Mutating a minibinder against a YdhG-like domain protein

The target is a YdhG-like domain-containing protein from Chloroflexota.

Target sequence: MNIDKFLENFSPKIQSLSNEVRRLILTTLPKAVEEIDISSNLIGYGITPGLKGTVFTLMPTKNHVTIGFYKGTELEDPHKLLTGTGKVHRHVKVKNIEQLSSFALINLVEEAVGAIKLRVECSMEK

Starting binder sequence: SLEEMYERSGLRDKDPFLRNIYRKVRRILAAGRPDREAAEDALEEAEDYKEIVEIDSGDAEVIEILARMIEILREYLRRHPQ

Folding the sequences together gives this model.
């Protein structure tokens, strides 16, 4: 299954918004591994296959696109964009394209990419 | 058994994160010598993925398989201390 097929049953608005979220992610992580998770209705984005290398998830819904942040509880979030109650995972709901131009959101996305690079570096020193 | 559970689920081609964790568990159990570090890493990964699934999809079958793998890994770590 490819990304276009995964998105085809969502509304044109959600398809467009999902593609813009995807563009933001791939701008900050250009060699990302994309993994479609059919059972969870999301796309994983990471530096390696599997959850340990995952930085973001992209989950389209009827009314918005959710950006998931694996280990988002560890991120600096000065503008309080992250929501969620889990021990490791956090989210931002994207309802419109204007949110993707927000300095606060772009910085948060860049912070998440920086965090995965630090985790890999620390793991290698052990 | 975990293998029967997983094969019956039909999730192998639908959930790459679950598949990746399942393969790690199978490798750990099949290894000729204990590997605590691998088991600890797989346990963390399974627990983290279970949280994601519970929050996002709530898919009961994925959650059940993850819970079984977590149980197996915890017992493995108990049997193979430091």
């Amino acid at each position: 299954m490819n990304i276009d097929k995964f998105l085809e049953n969502f509304s044109p608005k959600i398809q467009s918004l999902s593609n813009e979220v995807r563009r933001l992610i791939l701008t900050t992580l250009p060699k990302a591994v994309e993994e479609i998770d059919i059972s969870s209705n999301l796309i994983g984005y990471g530096i390696t296959p599997g959850l340990k290398g995952t930085v973001f998830t992209l989950m389209p819904t009827k009314n918005h696109v959710t950006i998931g942040f694996y280990k988002g509880t560890e991120l600096e979030d000065p503008h309080k964009l992250l929501t969620g109650t889990g021990k490791v995972h956090r989210h931002v709901k994207v309802k419109n394209i204007e949110q993707l131009s927000s300095f606060a959101l772009i910085n948060l996305v860049e912070e998440a990419v920086g965090a995965i690079k630090l985790r890999v570096e620390c793991s290698m020193e052990k | 058994s975990l293998e029967e559970m997983y094969e019956r689920s039909g999730l192998r081609d639908k959930d790459p994160f679950l598949r990746n964790i399942y393969r790690k568990v199978r490798r750990i159990l099949a290894a000729g010598r204990p590997d605590r570090e691998a088991a600890e890493d797989a346990l963390e990964e399974a627990e983290d993925y279970k949280e994601i699934v519970e929050i996002d999809s709530g898919d009961a079958e994925v959650i059940e398989i993850l819970a079984r793998m977590i149980e197996i890994l915890r017992e493995y770590l108990r049997r193979h201390p430091q």

Every structure and effect described here comes from a computed prediction of the interface, not from measurement.

Trial 1 makes the mutation E45->M in the binder's third helix, and it scores far below the starting design. The glutamate only grazes target L51 and K52, yet with methionine the binder can no longer be placed reliably on the target. Such light contact doesn't account for so large a drop, though the negative charge may matter near target K52.

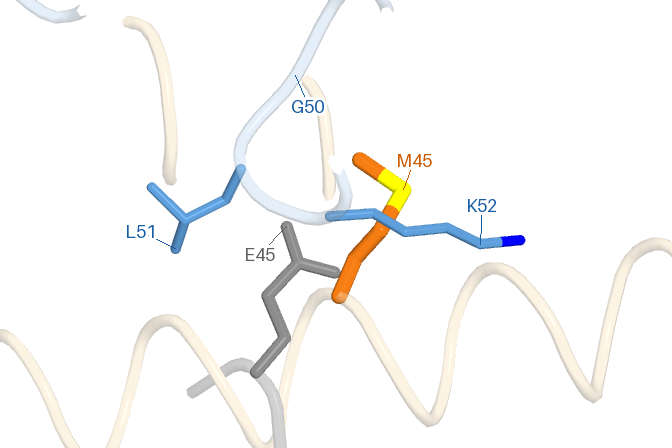
Binder E45->M beside target G50, L51 and K52, with the old side chain in gray, the new one in orange and target residues in blue. In every panel, a dashed line is a polar contact in that particular model; a bond that most other predictions lack is treated as absent in the text.

Trial 2 tries Y49->T, a turn further along that helix, and is predicted to bind worse than the start. The tyrosine hydrogen bonds to target D37 and S40, whereas threonine merely brushes target L51. Threonine has a hydroxyl too, but it is probably too short to deliver it to the same place. Y49 stays.

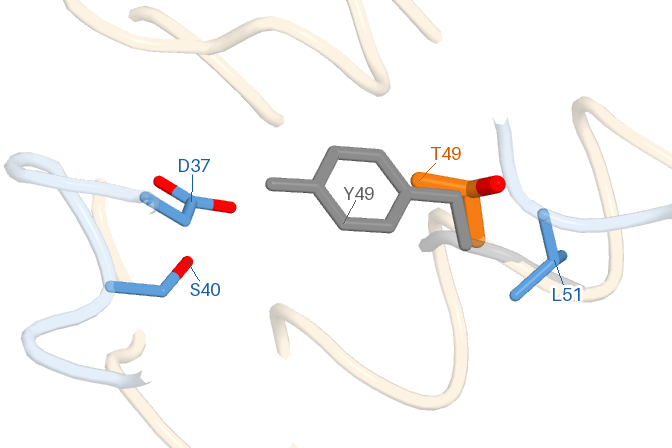
Binder Y49->T with target D37, S40 and L51.

In trial 3, I52->T, also in helix 3, is expected to give a much weaker binder than the start. The isoleucine rests against target L51 and H89, and the threonine variant has no dependable docked arrangement. The two side chains branch alike, so the likely problem is a polar hydroxyl at a site that prefers hydrocarbon.

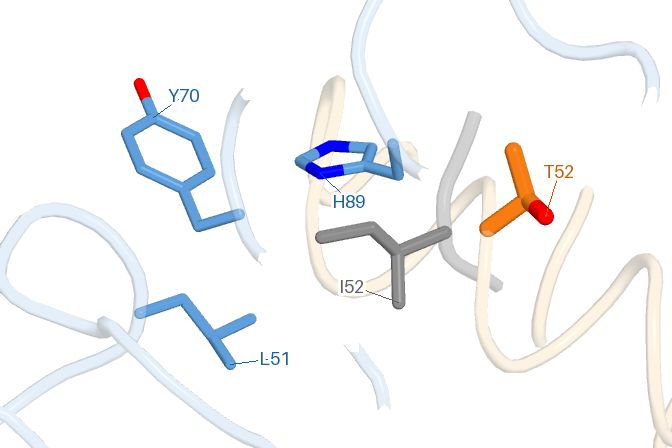
Binder I52->T among target L51, Y70 and H89.

Trial 4 puts D15->L in the binder loop before helix 2, and it scores far below the start. The aspartate hydrogen bonds to target S39 but sits near the like charge of target D37. Leucine removes that repulsion and still touches S39, but cannot make the hydrogen bond. Binder F17 also loses contact with target E35, D37 and G44. The polar link seems to be worth more than relief from the repulsion.

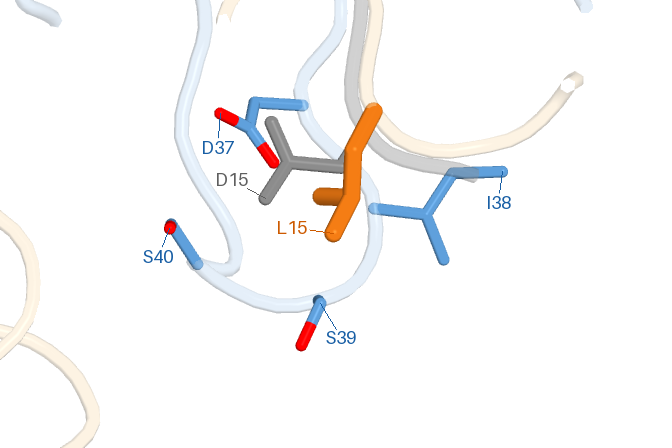
Binder D15->L next to target D37, I38, S39 and S40.

Trial 5, E37->R early in helix 3, is predicted to bind better than the start and becomes the running best. Neither side chain makes a lasting contact with the target, so the contacts don't explain the gain. Reversing a charge on this very acidic helix could act through longer-range electrostatics or through the binder's own fold.

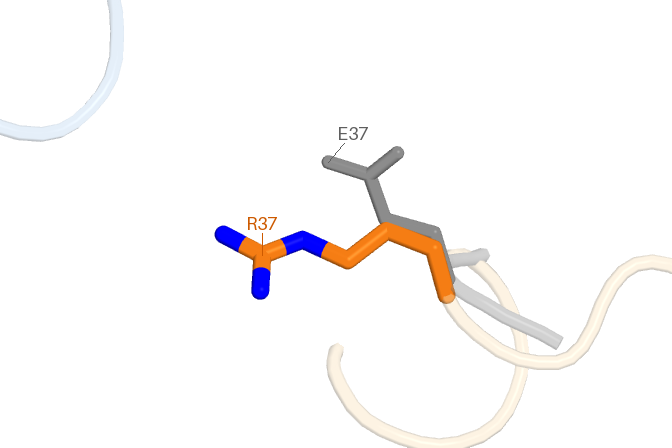
Binder E37->R, with no target residue near enough to draw.

Trial 6 adds E45->Q in helix 3 and scores far below the running best. The glutamate again lies lightly against target L51 and K52, while the variant cannot be positioned with any confidence. Glutamine keeps nearly the same size and shape but is neutral. Taken with the methionine result, this suggests that the negative charge is what matters here.

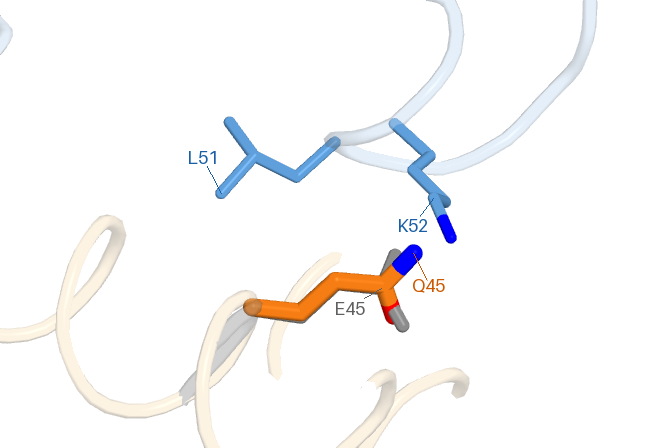
Binder E45->Q near target L51 and K52, with the variant overlaid on the earlier design's pose.

Trial 7 moves to helix 4 with V62->A, which is predicted to bind worse than the running best. The valine just reaches target S39, and alanine has no consistent contact. Binder Y49 gains contact with target L51 but loses its hydrogen bond to target S40, and binder D15 no longer packs against target S39. The valine may be bracing these neighbors, and it is kept.

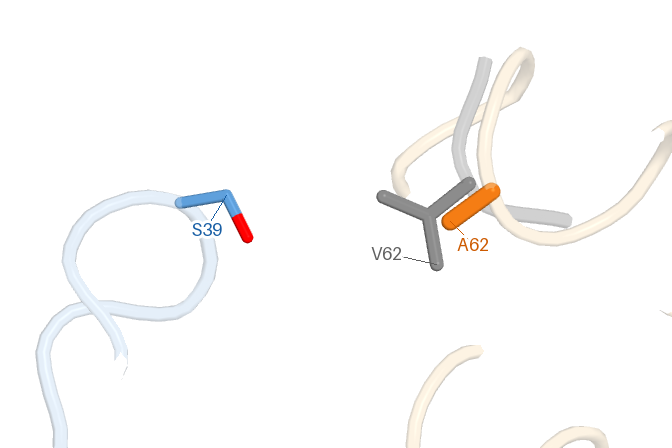
Binder V62->A beside target S39.

With D56->Y, late in helix 3, trial 8 is expected to be a stronger binder and takes over as the running best. The aspartate touches only target M59. Tyrosine keeps that contact, extends to target T66 and H89, and hydrogen bonds to H89. An aromatic ring plausibly suits the nonpolar methionine better than a carboxylate does, while its hydroxyl can still serve a polar partner.

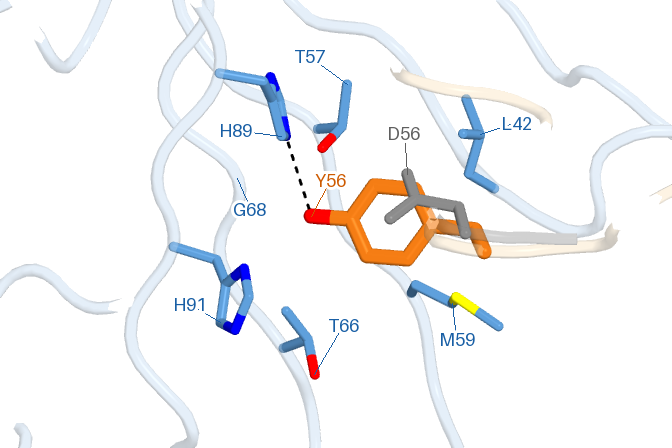
Binder D56->Y with surrounding target residues, including M59, T66, H89 and H91.

Trial 9 tests D13->G in the loop and scores about level with the running best. Either residue only skims target I38, so the side chain appears to add little, and glycine's extra flexibility brings no evident gain or cost. The mutation is not kept.

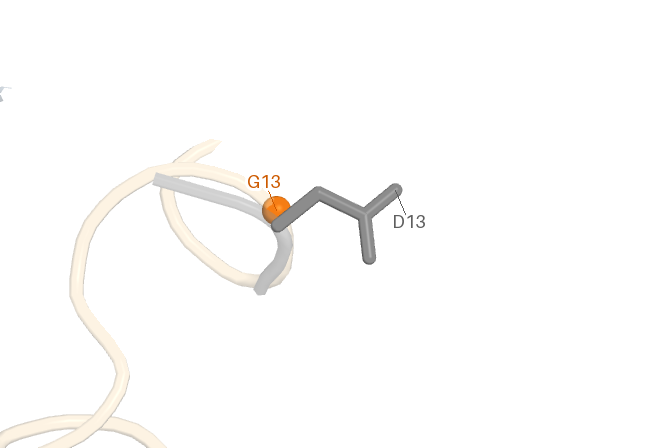
Binder D13->G, shown without target residues.

Trial 10 changes the next loop residue, K14->R, and is predicted to bind about as well as the running best. Both residues lie against target I38 and form backbone-to-backbone hydrogen bonds with target I38 and S39. Those bonds don't use the side chain, which probably explains the tolerance. Binder Y56 loses its contact with target T66 at no apparent cost, and K14 stays.

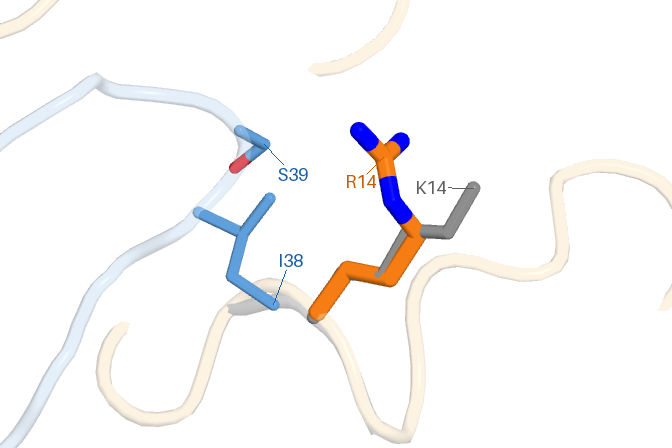
Binder K14->R alongside target I38 and S39.

In trial 11, I52->V in helix 3 scores on a par with the running best and is set aside. The smaller valine gives up target L51 but still meets target H89. Valine is almost the same shape as threonine, so this supports polarity as the trouble in trial 3, although the binder has gained two mutations since then.

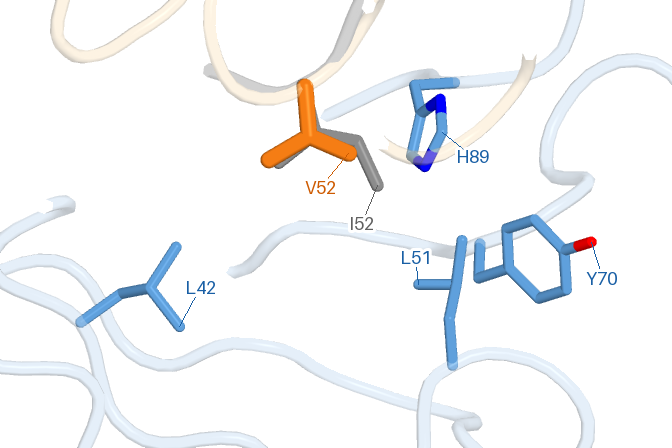
Binder I52->V among target L42, L51, Y70 and H89.

Trial 12 returns to the loop with D13->R, and predicted binding is essentially unchanged. Arginine, like aspartate, makes only glancing contact with target I38. With an acid, a base and glycine all scoring alike, this position seems indifferent to charge. The running best keeps D13.

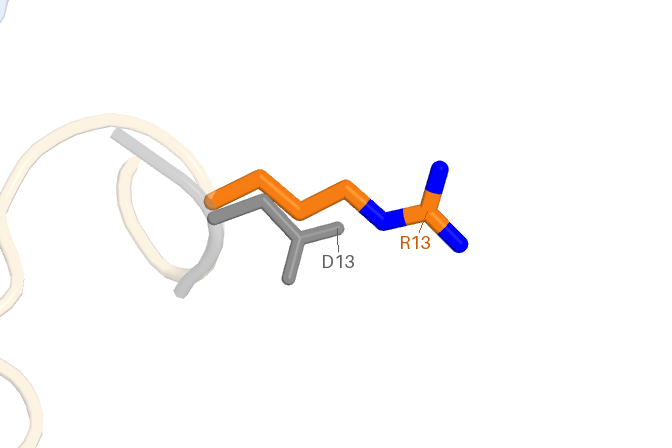
Binder D13->R, with no target residue in drawing range.

Trial 13 reverses a charge in helix 2 with R23->E and scores about the same as the running best. Neither residue stays in touch with the target. Elsewhere, binder E45 gains a hydrogen bond to the backbone of target K52, but with no overall benefit, so R23 remains.

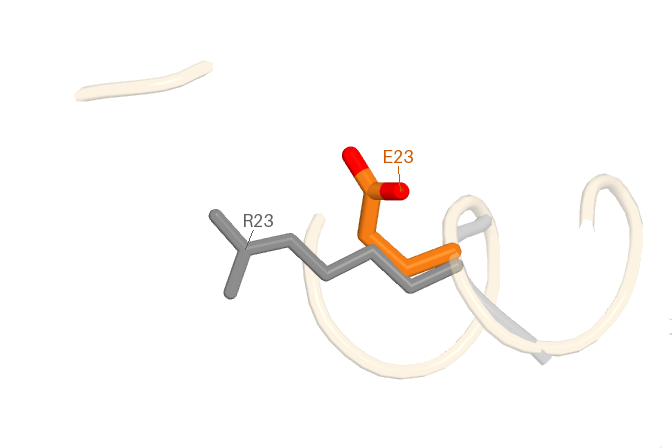
Binder R23->E, with no target residue close enough to show.

Trial 14, D15->N in the loop, is expected to be about as strong a binder as the running best and is not carried forward. Asparagine keeps the hydrogen bond to target S39 and replaces the repulsion from target D37 with a hydrogen bond and packing. Binder Y56 loses contact with target T66. Set against leucine, this suggests that binder position 15 needs a small hydrogen-bonding side chain, with the charge optional.

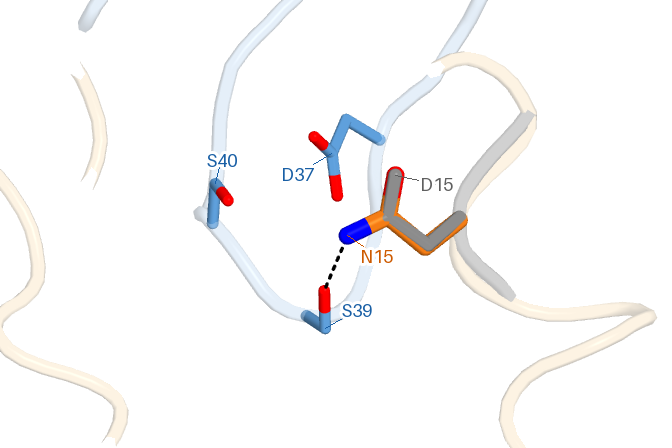
Binder D15->N next to target D37, S39 and S40.

Trial 15 makes I52->L in helix 3, scores above the running best and replaces it. Isoleucine touches target L51 and H89, while leucine keeps only H89, so the gain may come from its neighbors. Binder Y49 now rests on target L51, binder E45 hydrogen bonds to the backbone of target K52, and binder D48 gains a backbone hydrogen bond with target H89. Leucine branches further from the backbone, which may let the helix seat differently. Binder F17 loses target E35, D37 and G44, as in trial 4, so that loss alone is unlikely to explain the earlier drop.

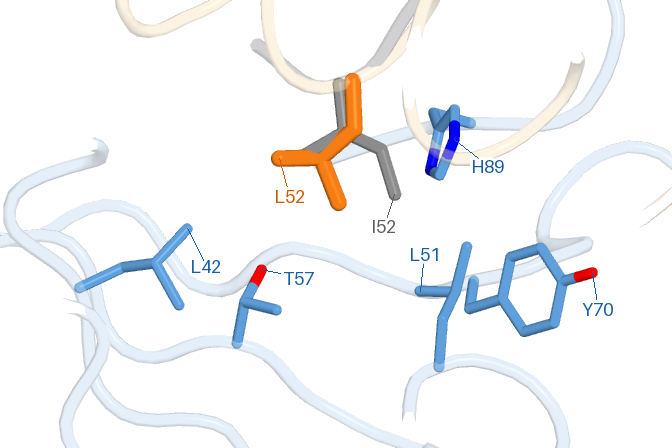
Binder I52->L among target L42, L51, T57, Y70 and H89.

Trial 16 places N20->T in helix 2 and is predicted to bind much like the running best. Both side chains sit against target G50, a contact that apparently accepts either small polar residue. Binder F17 picks up target T54 without changing the outcome, and N20 is retained.

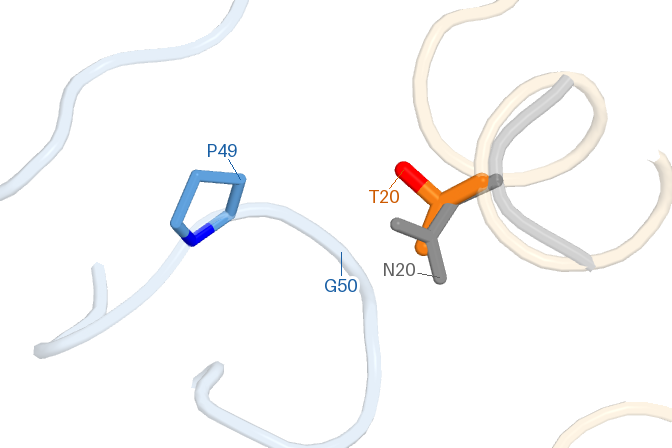
Binder N20->T beside target P49 and G50.

In trial 17, R37->A in helix 3 scores level with the running best, so R37 stays. The arginine now lies near the like charge of target K126, and alanine makes no regular contact. Binder E44 gains a salt bridge to target K52, while binder E45 loses its bond to that residue's backbone. Since alanine does as well here, the gain in trial 5 may owe more to removing glutamate than to adding arginine.

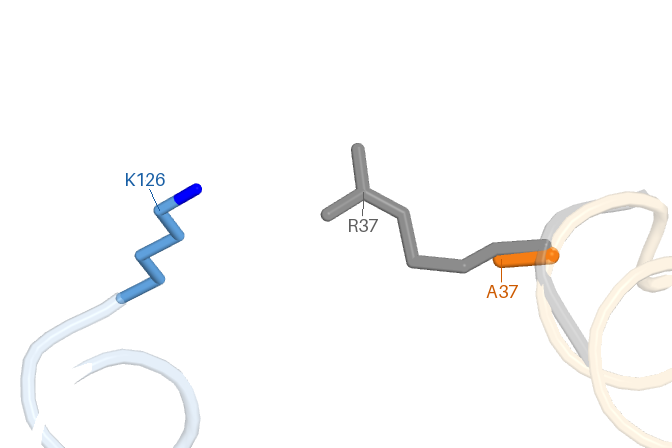
Binder R37->A with target K126.

The overall best is the design from trial 15, which carries E37->R, D56->Y and I52->L. It is predicted to bind far better than the start, and its interface is modelled with confidence.

Final binder sequence: SLEEMYERSGLRDKDPFLRNIYRKVRRILAAGRPDRRAAEDALEEAEDYKELVEIYSGDAEVIEILARMIEILREYLRRHPQ

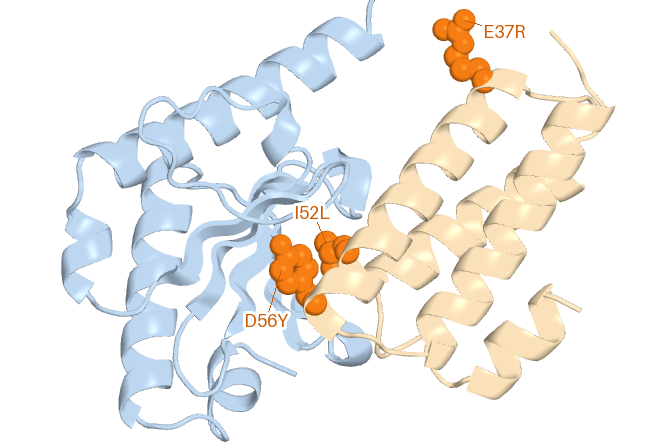
The whole final complex, with the target in pale blue, the binder in pale orange and the side chains that differ from the start as orange spheres.

Against this target, the predictions favor an interface carried mainly by binder helix 3. One stretch is acidic and faces the target's lysines: binder D41 and E44 form salt bridges with target K52 and K71 respectively, and binder E45 bonds to the backbone of K52. Further along, binder D48 hydrogen bonds to target Y70, and binder E51 to the backbone of target K87, V88 and H89. Of these acids only E45 is tested by mutation, and it tolerates neither neutral replacement.

The same helix does best with tyrosine at 49 to reach target D37 and S40, a nonpolar side chain at 52 against target H89, preferably leucine, and tyrosine at 56. In the final model that ring lies on target M59 and H91, and its hydrogen bond goes to H91. The binder loop adds a second anchor, through the backbone at 14 and an aspartate or asparagine at 15 that bonds to target S39.

The predictions argue against neutralizing binder E45, putting threonine at 49 or 52, putting leucine at 15, trimming V62 to alanine, or keeping glutamate at 37. Binder positions 13, 14, 20 and 23 accept the substitutions tried and look like the safest places to vary a side chain.